The binder covers a mostly helical face of a bacterial CdiI immunity protein domain, where tyrosines and a tryptophan lie between glutamates and a proline-containing loop. It is a 65-residue minibinder that meets this surface with two helices. All structures and binding effects described here are computed, not measured.

Target: MAEKSEKSDYQDLLEELDAYLSWPEGSPAVYNYYESYIALETRDELSKYRLTDELIELDKQIIRGLKKYTAEVNRKYVDDDPLEKWWWHLDKIQNGTYPPELLPDYLQVEYFKLHPHLKRP

Starting binder: SQRKIFVEMLRRLRPVVSRFEFSPVRDEVERRLDRIFNRYKDRYDSEEELERDIEEFFRFLEENA

The predicted pose of the binder on its target:
Amino acid sequence: MAEKSEKSDYQDLLEELDAYLSWPEGSPAVYNYYESYIALETRDELSKYRLTDELIELDKQIIRGLKKYTAEVNRKYVDDDPLEKWWWHLDKIQNGTYPPELLPDYLQVEYFKLHPHLKRP
Amino acid sequence: SQRKIFVEMLRRLRPVVSRFEFSPVRDEVERRLDRIFNRYKDRYDSEEELERDIEEFFRFLEENA
């Protein structure tokens, strides 16, 4: 079989992230913790590629289903990551302390739905 | 890559993990999985070392299923 290009790697990552976002919560609770971390790591890898409509929709699903990705995972493992990598700061998005101007515009809409009292920049 | 190996471990674990939810060995299962995860996060020295930890973990699960 021919070796696949960057496009094939991208599609594999999209399918992986979509699968994690679509799966029901596993049991025991520790499994959900590791699944959540892997999903965010997958999103981090996707940041190396151009933003597409498919990725935009998955990003929206991350924010809409924020309870699946516990703030504990982000707080525990990501203190040193740049704020621009919003997927590593879901704890701040959850509690409303994340700077909205650092989110892509399409995610700012979702963020203000979670926290309607926040002032738009 | 170590990520692909770890992801495959989680996929392999998913169909069997519920068997241990109320098991007397649940705490040991969780400790072993947490150890592998933390080593993964800090990166194993080699893929081979990660694979050995994973196989030892599944052997433990089989013996205690």
């Amino acid at each position: 079989m021919a070796e696949k290009s960057e496009k094939s790697d991208y599609q594999d990552l999209l399918e992986e992230l979509d699968a994690y976002l679509s799966w029901p919560e596993g049991s025991p609770a520790v499994y959900n913790y590791y699944e959540s971390y892997i999903a965010l790591e997958t999103r981090d890898e996707l940041s190396k590629y151009r933003l597409t409509d498919e990725l935009i929709e998955l990003d929206k699903q991350i924010i809409r289903g924020l309870k699946k990705y516990t703030a504990e995972v982000n707080r525990k493992y990501v203190d040193d990551d740049p704020l621009e990598k919003w997927w590593w700061h879901l704890d701040k998005i959850q509690n409303g302390t994340y700077p909205p101007e650092l989110l892509p515009d399409y995610l700012q809409v979702e963020y203000f739905k979670l926290h309607p009292h926040l002032k738009r920049p | 890559s170590q990520r692909k190996i770890f992801v495959e471990m989680l996929r392999r674990l998913r169909p069997v993990v519920s068997r241990f939810e109320f098991s007397p060995v649940r705490d040991e299962v969780e400790r072993r999985l947490d150890r592998i995860f933390n080593r993964y996060k800090d990166r194993y020295d080699s893929e081979e070392e990660l694979e050995r930890d994973i196989e030892e973990f599944f052997r433990f699960l089989e013996e205690n299923a």

Edits always refer to the binder. Each trial modifies the running best, initially the starting binder, and is compared with it.

## Trial 1

In the first helix, Arg3 forms salt bridges with target Glu16 and Glu41, and Leu10 lies against target Tyr31 and Tyr34. In the second, Tyr40 touches target Ile38 and Glu41. Would R3S+L10R+Y40P be preferred over the running best?

Prediction: No, the running best binds far better. The variant has no reliable placement. Lost salt bridges, a charge among aromatic rings and a helix-breaking proline could each contribute.

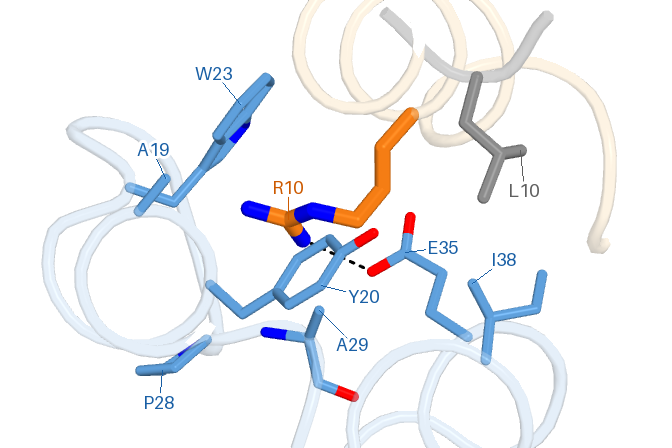
L10R near target Tyr20, Trp23 and Glu35, with the old side chain gray, the new one orange and target residues blue. Each close-up shows one of several predicted models, with close polar atoms joined by dashes; only those that persist from model to model count as bonds in the text.

## Trial 2

Tyr40 rests on target Ile38 and hydrogen-bonds to target Glu41. What is Y40R alone likely to do to binding?

Prediction: Likely diminish it greatly. No dependable pose emerges. Arginine could pair with the glutamate, but probably cannot replace the ring's packing.

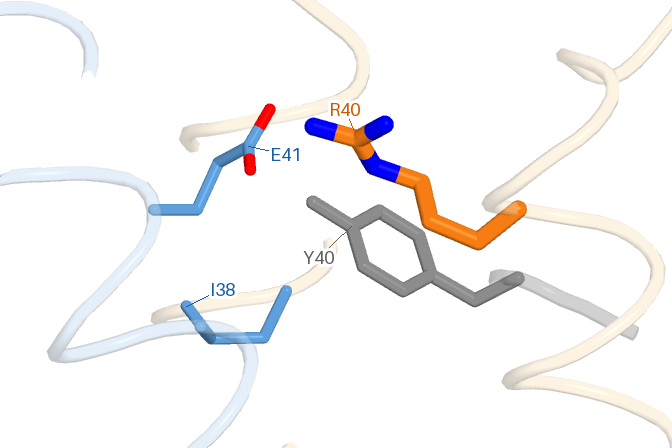
Y40R beside target Ile38 and Glu41.

## Trial 3

On the second helix, Glu30 touches target Val30, and Asp34 hydrogen-bonds to target Tyr34. E30I+D34A: keep or toss?

Prediction: Toss; binding worsens. Ile30 reaches target Pro28, Val30 and Tyr31, while Ala34 touches Tyr34 without hydrogen bonding. The binder shifts, pulling Phe6 off target Ile38 and Leu10 off Tyr31. The added hydrophobic contact apparently cannot repay these losses.

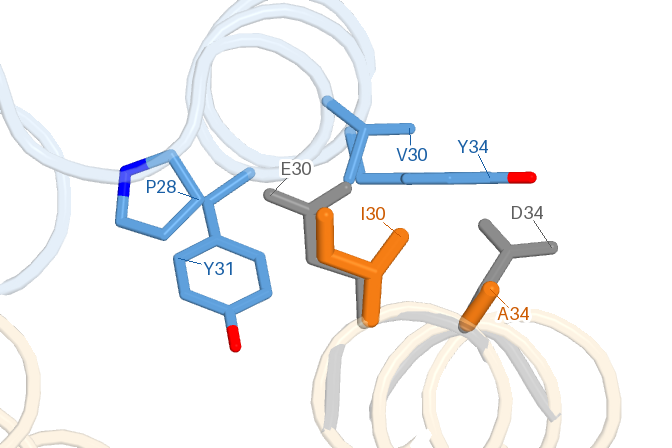
E30I+D34A near target Pro28, Val30, Tyr31 and Tyr34, with the old binder laid onto the new pose.

## Trial 4

E30L changes only the glutamate next to target Val30. Where does this variant land relative to the running best?

Prediction: Below it, with an uncertain pose. Despite the neighboring valine, this position may suit a polar side chain.

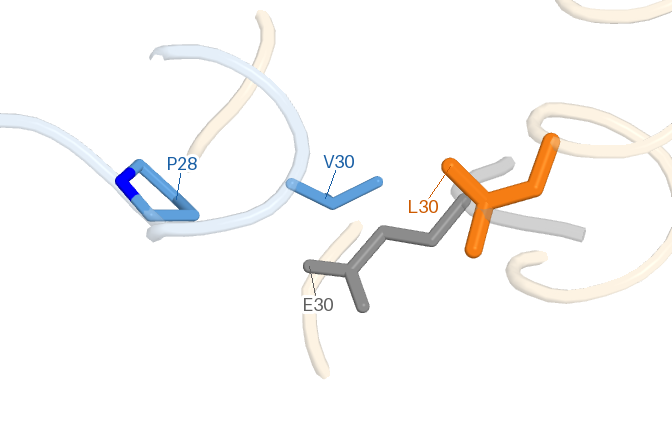
E30L beside target Pro28 and Val30.

## Trial 5

Besides its salt bridges, Arg3 hydrogen-bonds to target Thr42. Leu13 touches target Tyr31, while Arg26 has no lasting contact. How does R3Y+L13D+R26Q change binding?

Prediction: It erodes binding severely, leaving no trustworthy pose. Removing two positive charges and adding a negative one plausibly suits this acidic target poorly, though the edits cannot be separated.

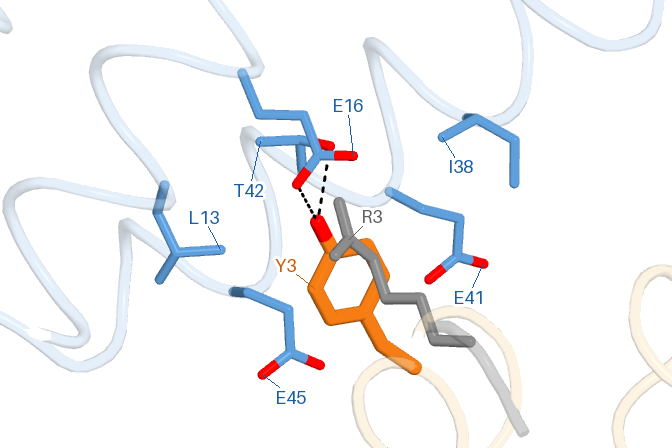
R3Y near target Glu16, Glu41, Thr42 and Glu45.

## Trial 6

R3N alone replaces the arginine that bridges target Glu16 and Glu41. Does it make the association less stable?

Prediction: Yes, far less stable, with no settled placement. Asparagine can hydrogen-bond, but likely lacks the reach and charge needed here.

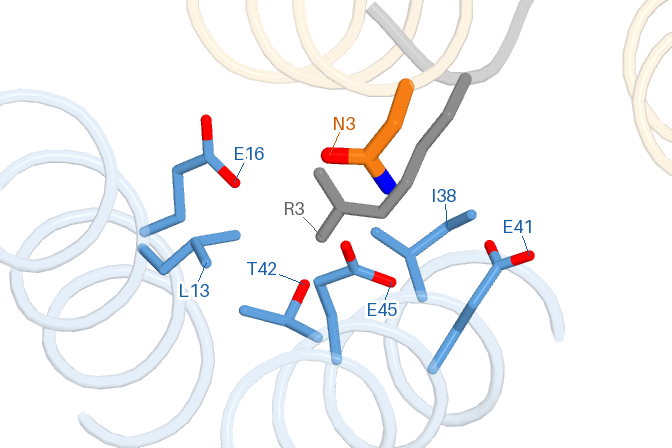
R3N near target Glu16, Glu41 and Thr42.

## Trial 7

Leu13 contacts target Tyr31, and Lys41 on the second helix lies against target Tyr37 and Tyr77. Would L13F+K41R be preferred over the running best?

Prediction: No; neither binds appreciably better, so the edits are not retained. Both new side chains keep the old partners, probably because one stays hydrophobic and the other long and positive.

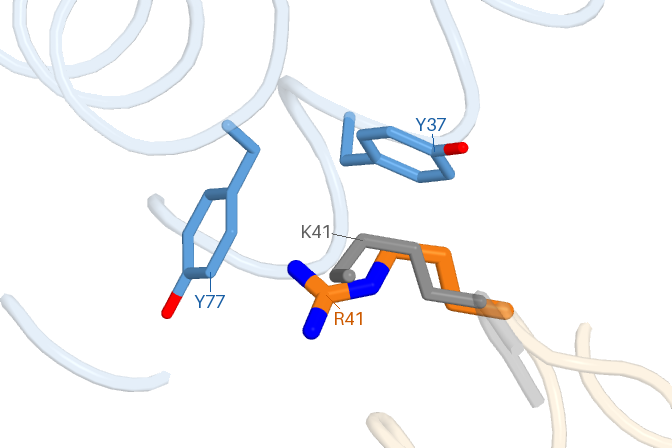
K41R beside target Tyr37 and Tyr77.

## Trial 8

Glu21 on the first helix hydrogen-bonds to target Ser27, as Asp34 does to target Tyr34. What is E21F+D34A likely to do to binding?

Prediction: Likely diminish it sharply. The pose becomes unreliable. Neither new side chain can make those hydrogen bonds, and either loss could be responsible.

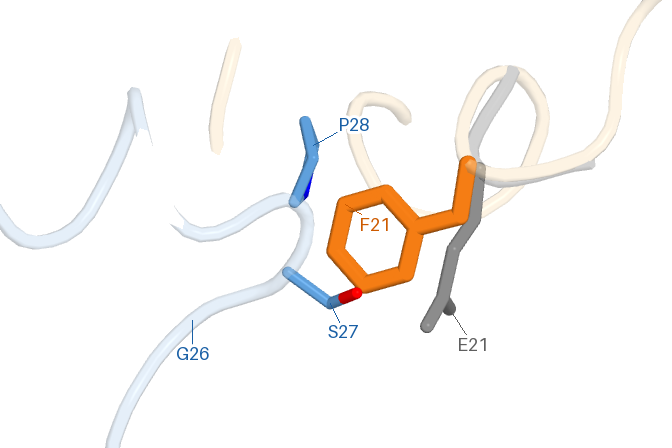
E21F near target Gly26, Ser27 and Pro28, with the variant laid onto the earlier pose.

## Trial 9

R3V puts a small, branched hydrophobe where Arg3 meets target Glu16, Glu41 and Thr42. Keep or toss?

Prediction: Toss; binding worsens greatly, and no clear pose remains. As with asparagine, missing charge and length are the likely causes.

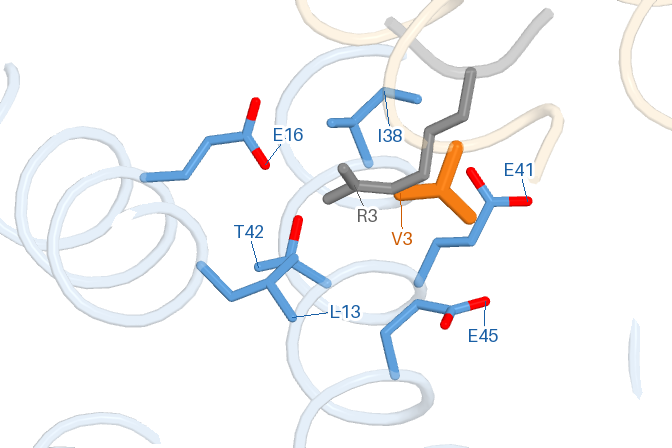
R3V near target Glu16, Glu41 and Thr42, with the variant laid onto the earlier pose.

## Trial 10

Phe37 on the second helix nestles among target Tyr34, Tyr37 and Tyr77. Arg43, in a loop, has no consistent partner. Where does F37W+R43M land?

Prediction: Far below the running best, without a credible pose. Tryptophan may crowd the tyrosines, but losing the loop's positive charge could also matter.

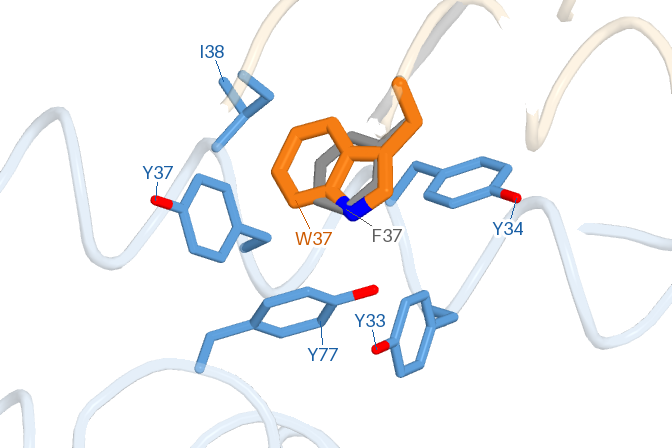
F37W among target Tyr34, Tyr37 and Tyr77, with the variant laid onto the earlier pose.

## Trial 11

On the first helix, Val7 grazes target Glu16, Tyr20 and Ile38, and Val17 touches target Pro28. Lys41 meets target Tyr37 and Tyr77. How does V7A+V17E+K41R change binding?

Prediction: It boosts binding, and the variant becomes the running best. Ala7 settles against target Tyr20, Glu17 spans Pro28 and Tyr31, and Arg41 keeps both tyrosines. Elsewhere, target Ile38 gains contact with binder Arg3, while target Tyr31 trades binder Leu10 and Arg14 for Leu33. A smaller residue at 7 and a longer one at 17 may seat the helix better, but no single edit can be credited.

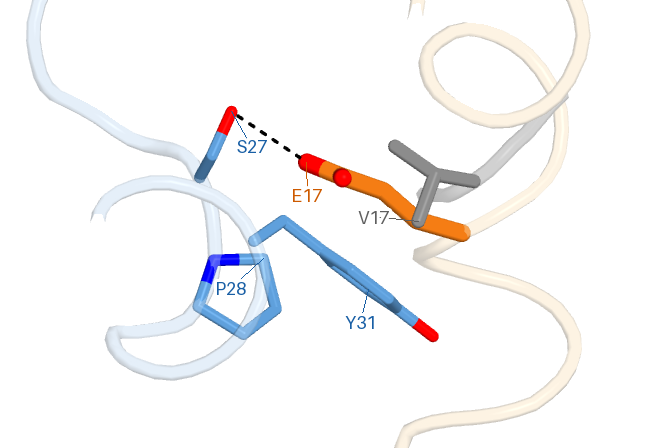
V17E beside target Ser27, Pro28 and Tyr31.

## Trial 12

Arg3 now pairs with target Glu16 and leans on Ile38, while Glu17 covers target Pro28 and Tyr31. Does R3E+E17Q make the association less stable?

Prediction: Yes, much less stable, with the placement in doubt. Charge reversal at position 3 probably repels the target's glutamates; the share of E17Q is unknown.

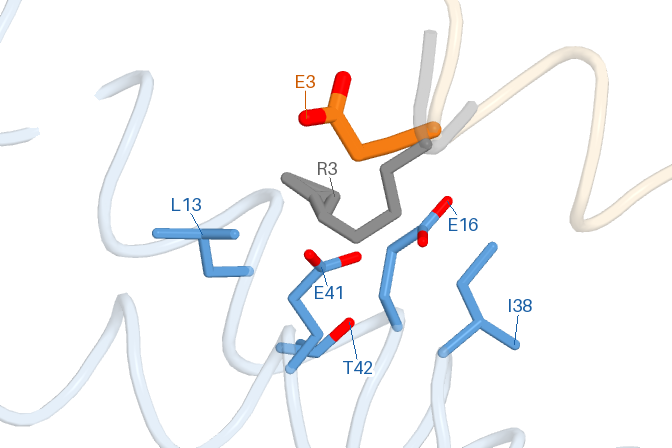
R3E near target Glu16, Ile38 and Glu41.

## Trial 13

Leu13 touches target Tyr31, Leu33 on the second helix touches Tyr31 and Tyr34, and Arg41 meets target Tyr37 and Tyr77. Would L13Y+L33M+R41E be preferred over the running best?

Prediction: No, the running best binds far better. The variant finds no convincing pose. Glutamate cannot offer aromatic rings a cation, although the other two edits may also disturb the fit.

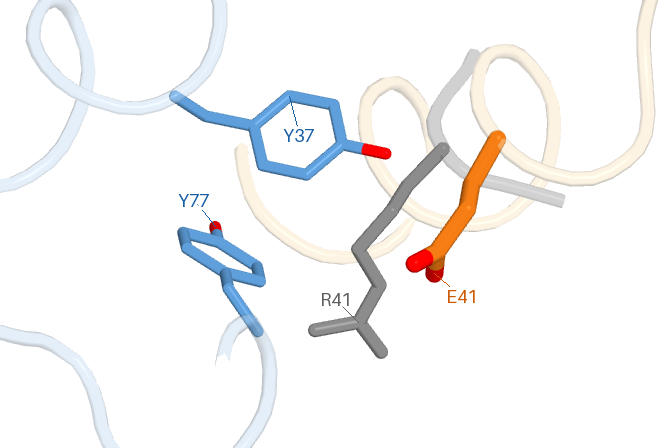
R41E beside target Tyr37 and Tyr77.

## Trial 14

R41N alone shortens and neutralizes the side chain on target Tyr37 and Tyr77. What is it likely to do to binding?

Prediction: Likely diminish it greatly, leaving the pose unresolved. Lysine and arginine both fit here, suggesting that the rings favor a long, positive partner.

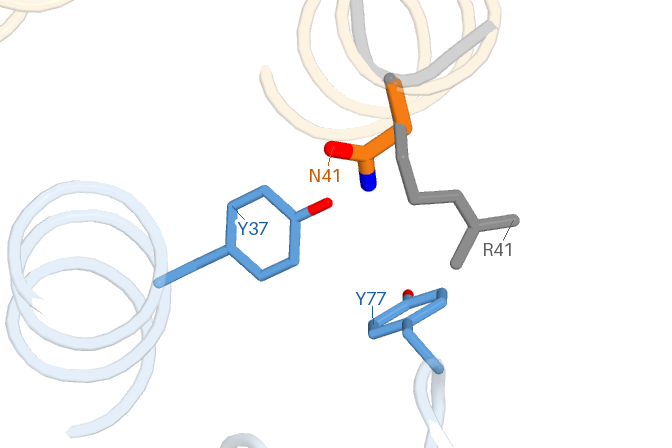
R41N near target Tyr37 and Tyr77, with the variant laid onto the earlier pose.

## Trial 15

Phe6 on the first helix rests on target Ile38, and Glu17 on target Pro28 and Tyr31. F6L+E17M: keep or toss?

Prediction: Toss; binding worsens. Leu6 still touches Ile38, but Met17 holds no lasting contact. That loss may explain the decline, as may the smaller side chain at 6.

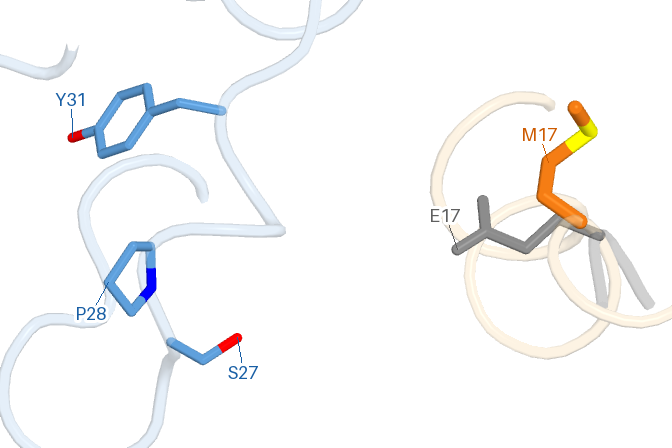
E17M near target Ser27, Pro28 and Tyr31.

## Trial 16

Arg11 on the first helix only brushes target Tyr20. Where does R11L land relative to the running best?

Prediction: Above it, so the edit is carried forward. Leu11 packs against target Trp23, which also gains binder Leu10 and loses Arg14. The two leucines probably give the broad indole ring a better hydrophobic cover.

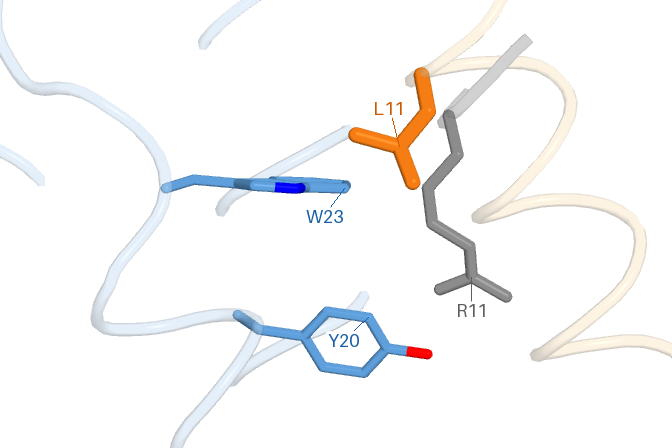
R11L beside target Tyr20 and Trp23.

## Trial 17

Arg3 now bridges target Glu16 and Glu45 and contacts Ile38 and Thr42. Arg41 still lies on target Tyr37 and Tyr77. How does R3N+R41L change binding?

Prediction: It erodes binding severely, and no firm pose survives. R3N was already damaging alone in Trial 6, so this says little about leucine at 41.

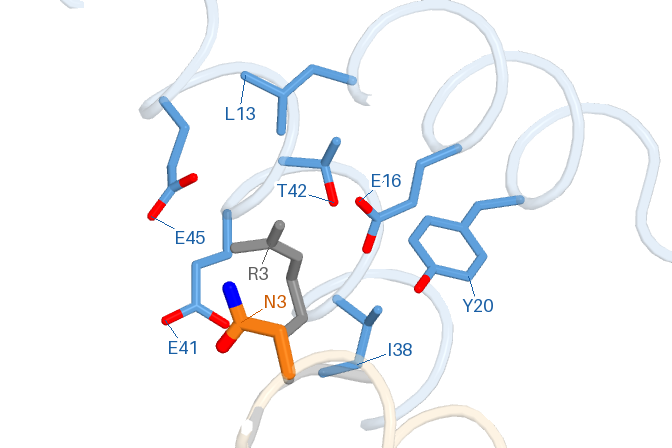
R3N near target Glu16, Thr42 and Glu45, with the variant laid onto the earlier pose.

## Trial 18

Glu30 now only skims target Val30 and Tyr31, while Leu33 contacts target Tyr31 and Tyr34. Does E30Q+L33V make the association less stable?

Prediction: No, it becomes more stable, and the variant takes over as the running best. Gln30 rests on target Val30 and hydrogen-bonds to Tyr34. Val33 keeps only Tyr34, and binder Phe37 picks up target Tyr77. Glutamine can hydrogen-bond where isoleucine and leucine cannot, and valine may make room, but neither edit is tested alone.

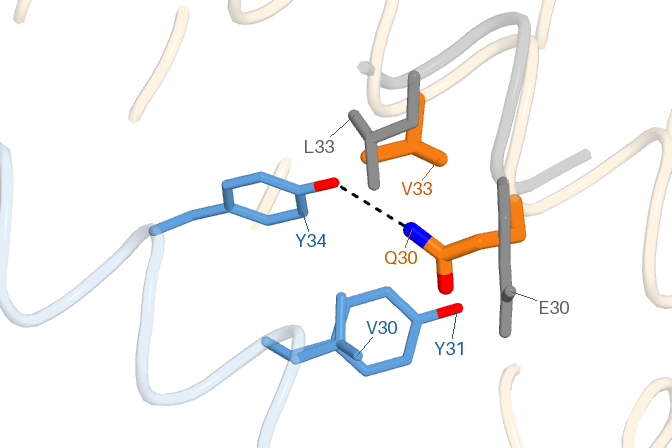
E30Q+L33V beside target Val30, Tyr31 and Tyr34.

## Trial 19

In the running best, the loop residue Arg43 forms a salt bridge with target Glu41. Would R43N be preferred for engaging the target?

Prediction: No, the running best binds far better. Asn43 has no stable partner on the target, so the lost ion pair is the likely cause.

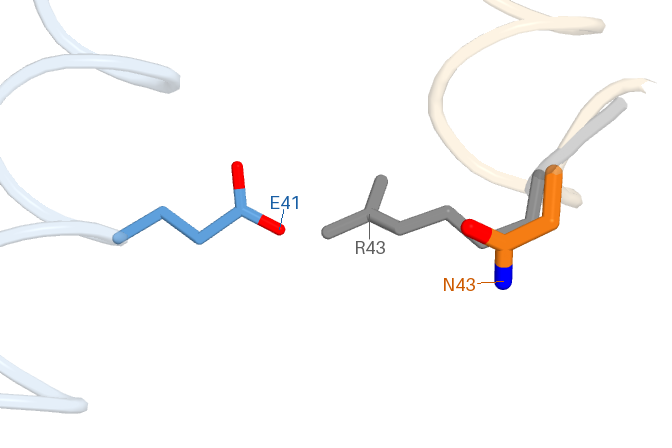
R43N near target Glu41.

## What this target wants

The best design overall carries V7A+R11L+V17E+E30Q+L33V+K41R. It has a confidently modelled interface and is predicted to bind far better than the start.

Final binder: SQRKIFAEMLLRLRPVESRFEFSPVRDEVQRRVDRIFNRYRDRYDSEEELERDIEEFFRFLEENA

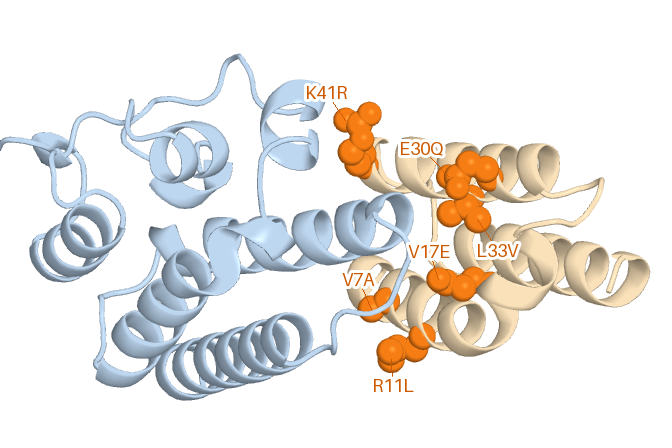
The final complex, with the target pale blue, the binder pale orange and side chains that differ from the start as orange spheres.

The predictions favor long, positive side chains at three binder positions: Arg3 facing target Glu16, Glu41 and Glu45; Arg43 facing Glu41; and arginine or lysine at 41 against target Tyr37 and Tyr77.

They also favor hydrophobic cover, with Leu10 and Leu11 on target Trp23, Phe6 and Tyr40 on Ile38, and Phe37 among the target's tyrosines. Polar Gln30 and Asp34 hydrogen-bond to target Tyr34, and Glu17 lies along Pro28 and Tyr31. Small Ala7 and Val33 complete the fit, though they, like Glu17 and Gln30, are supported only in combination.

The predictions argue against short, neutral residues at 3, 41 and 43, arginine at 40 and leucine at 30. Evidence from combined edits also cautions against acids at 3 or 41, tryptophan at 37 and alanine at 34.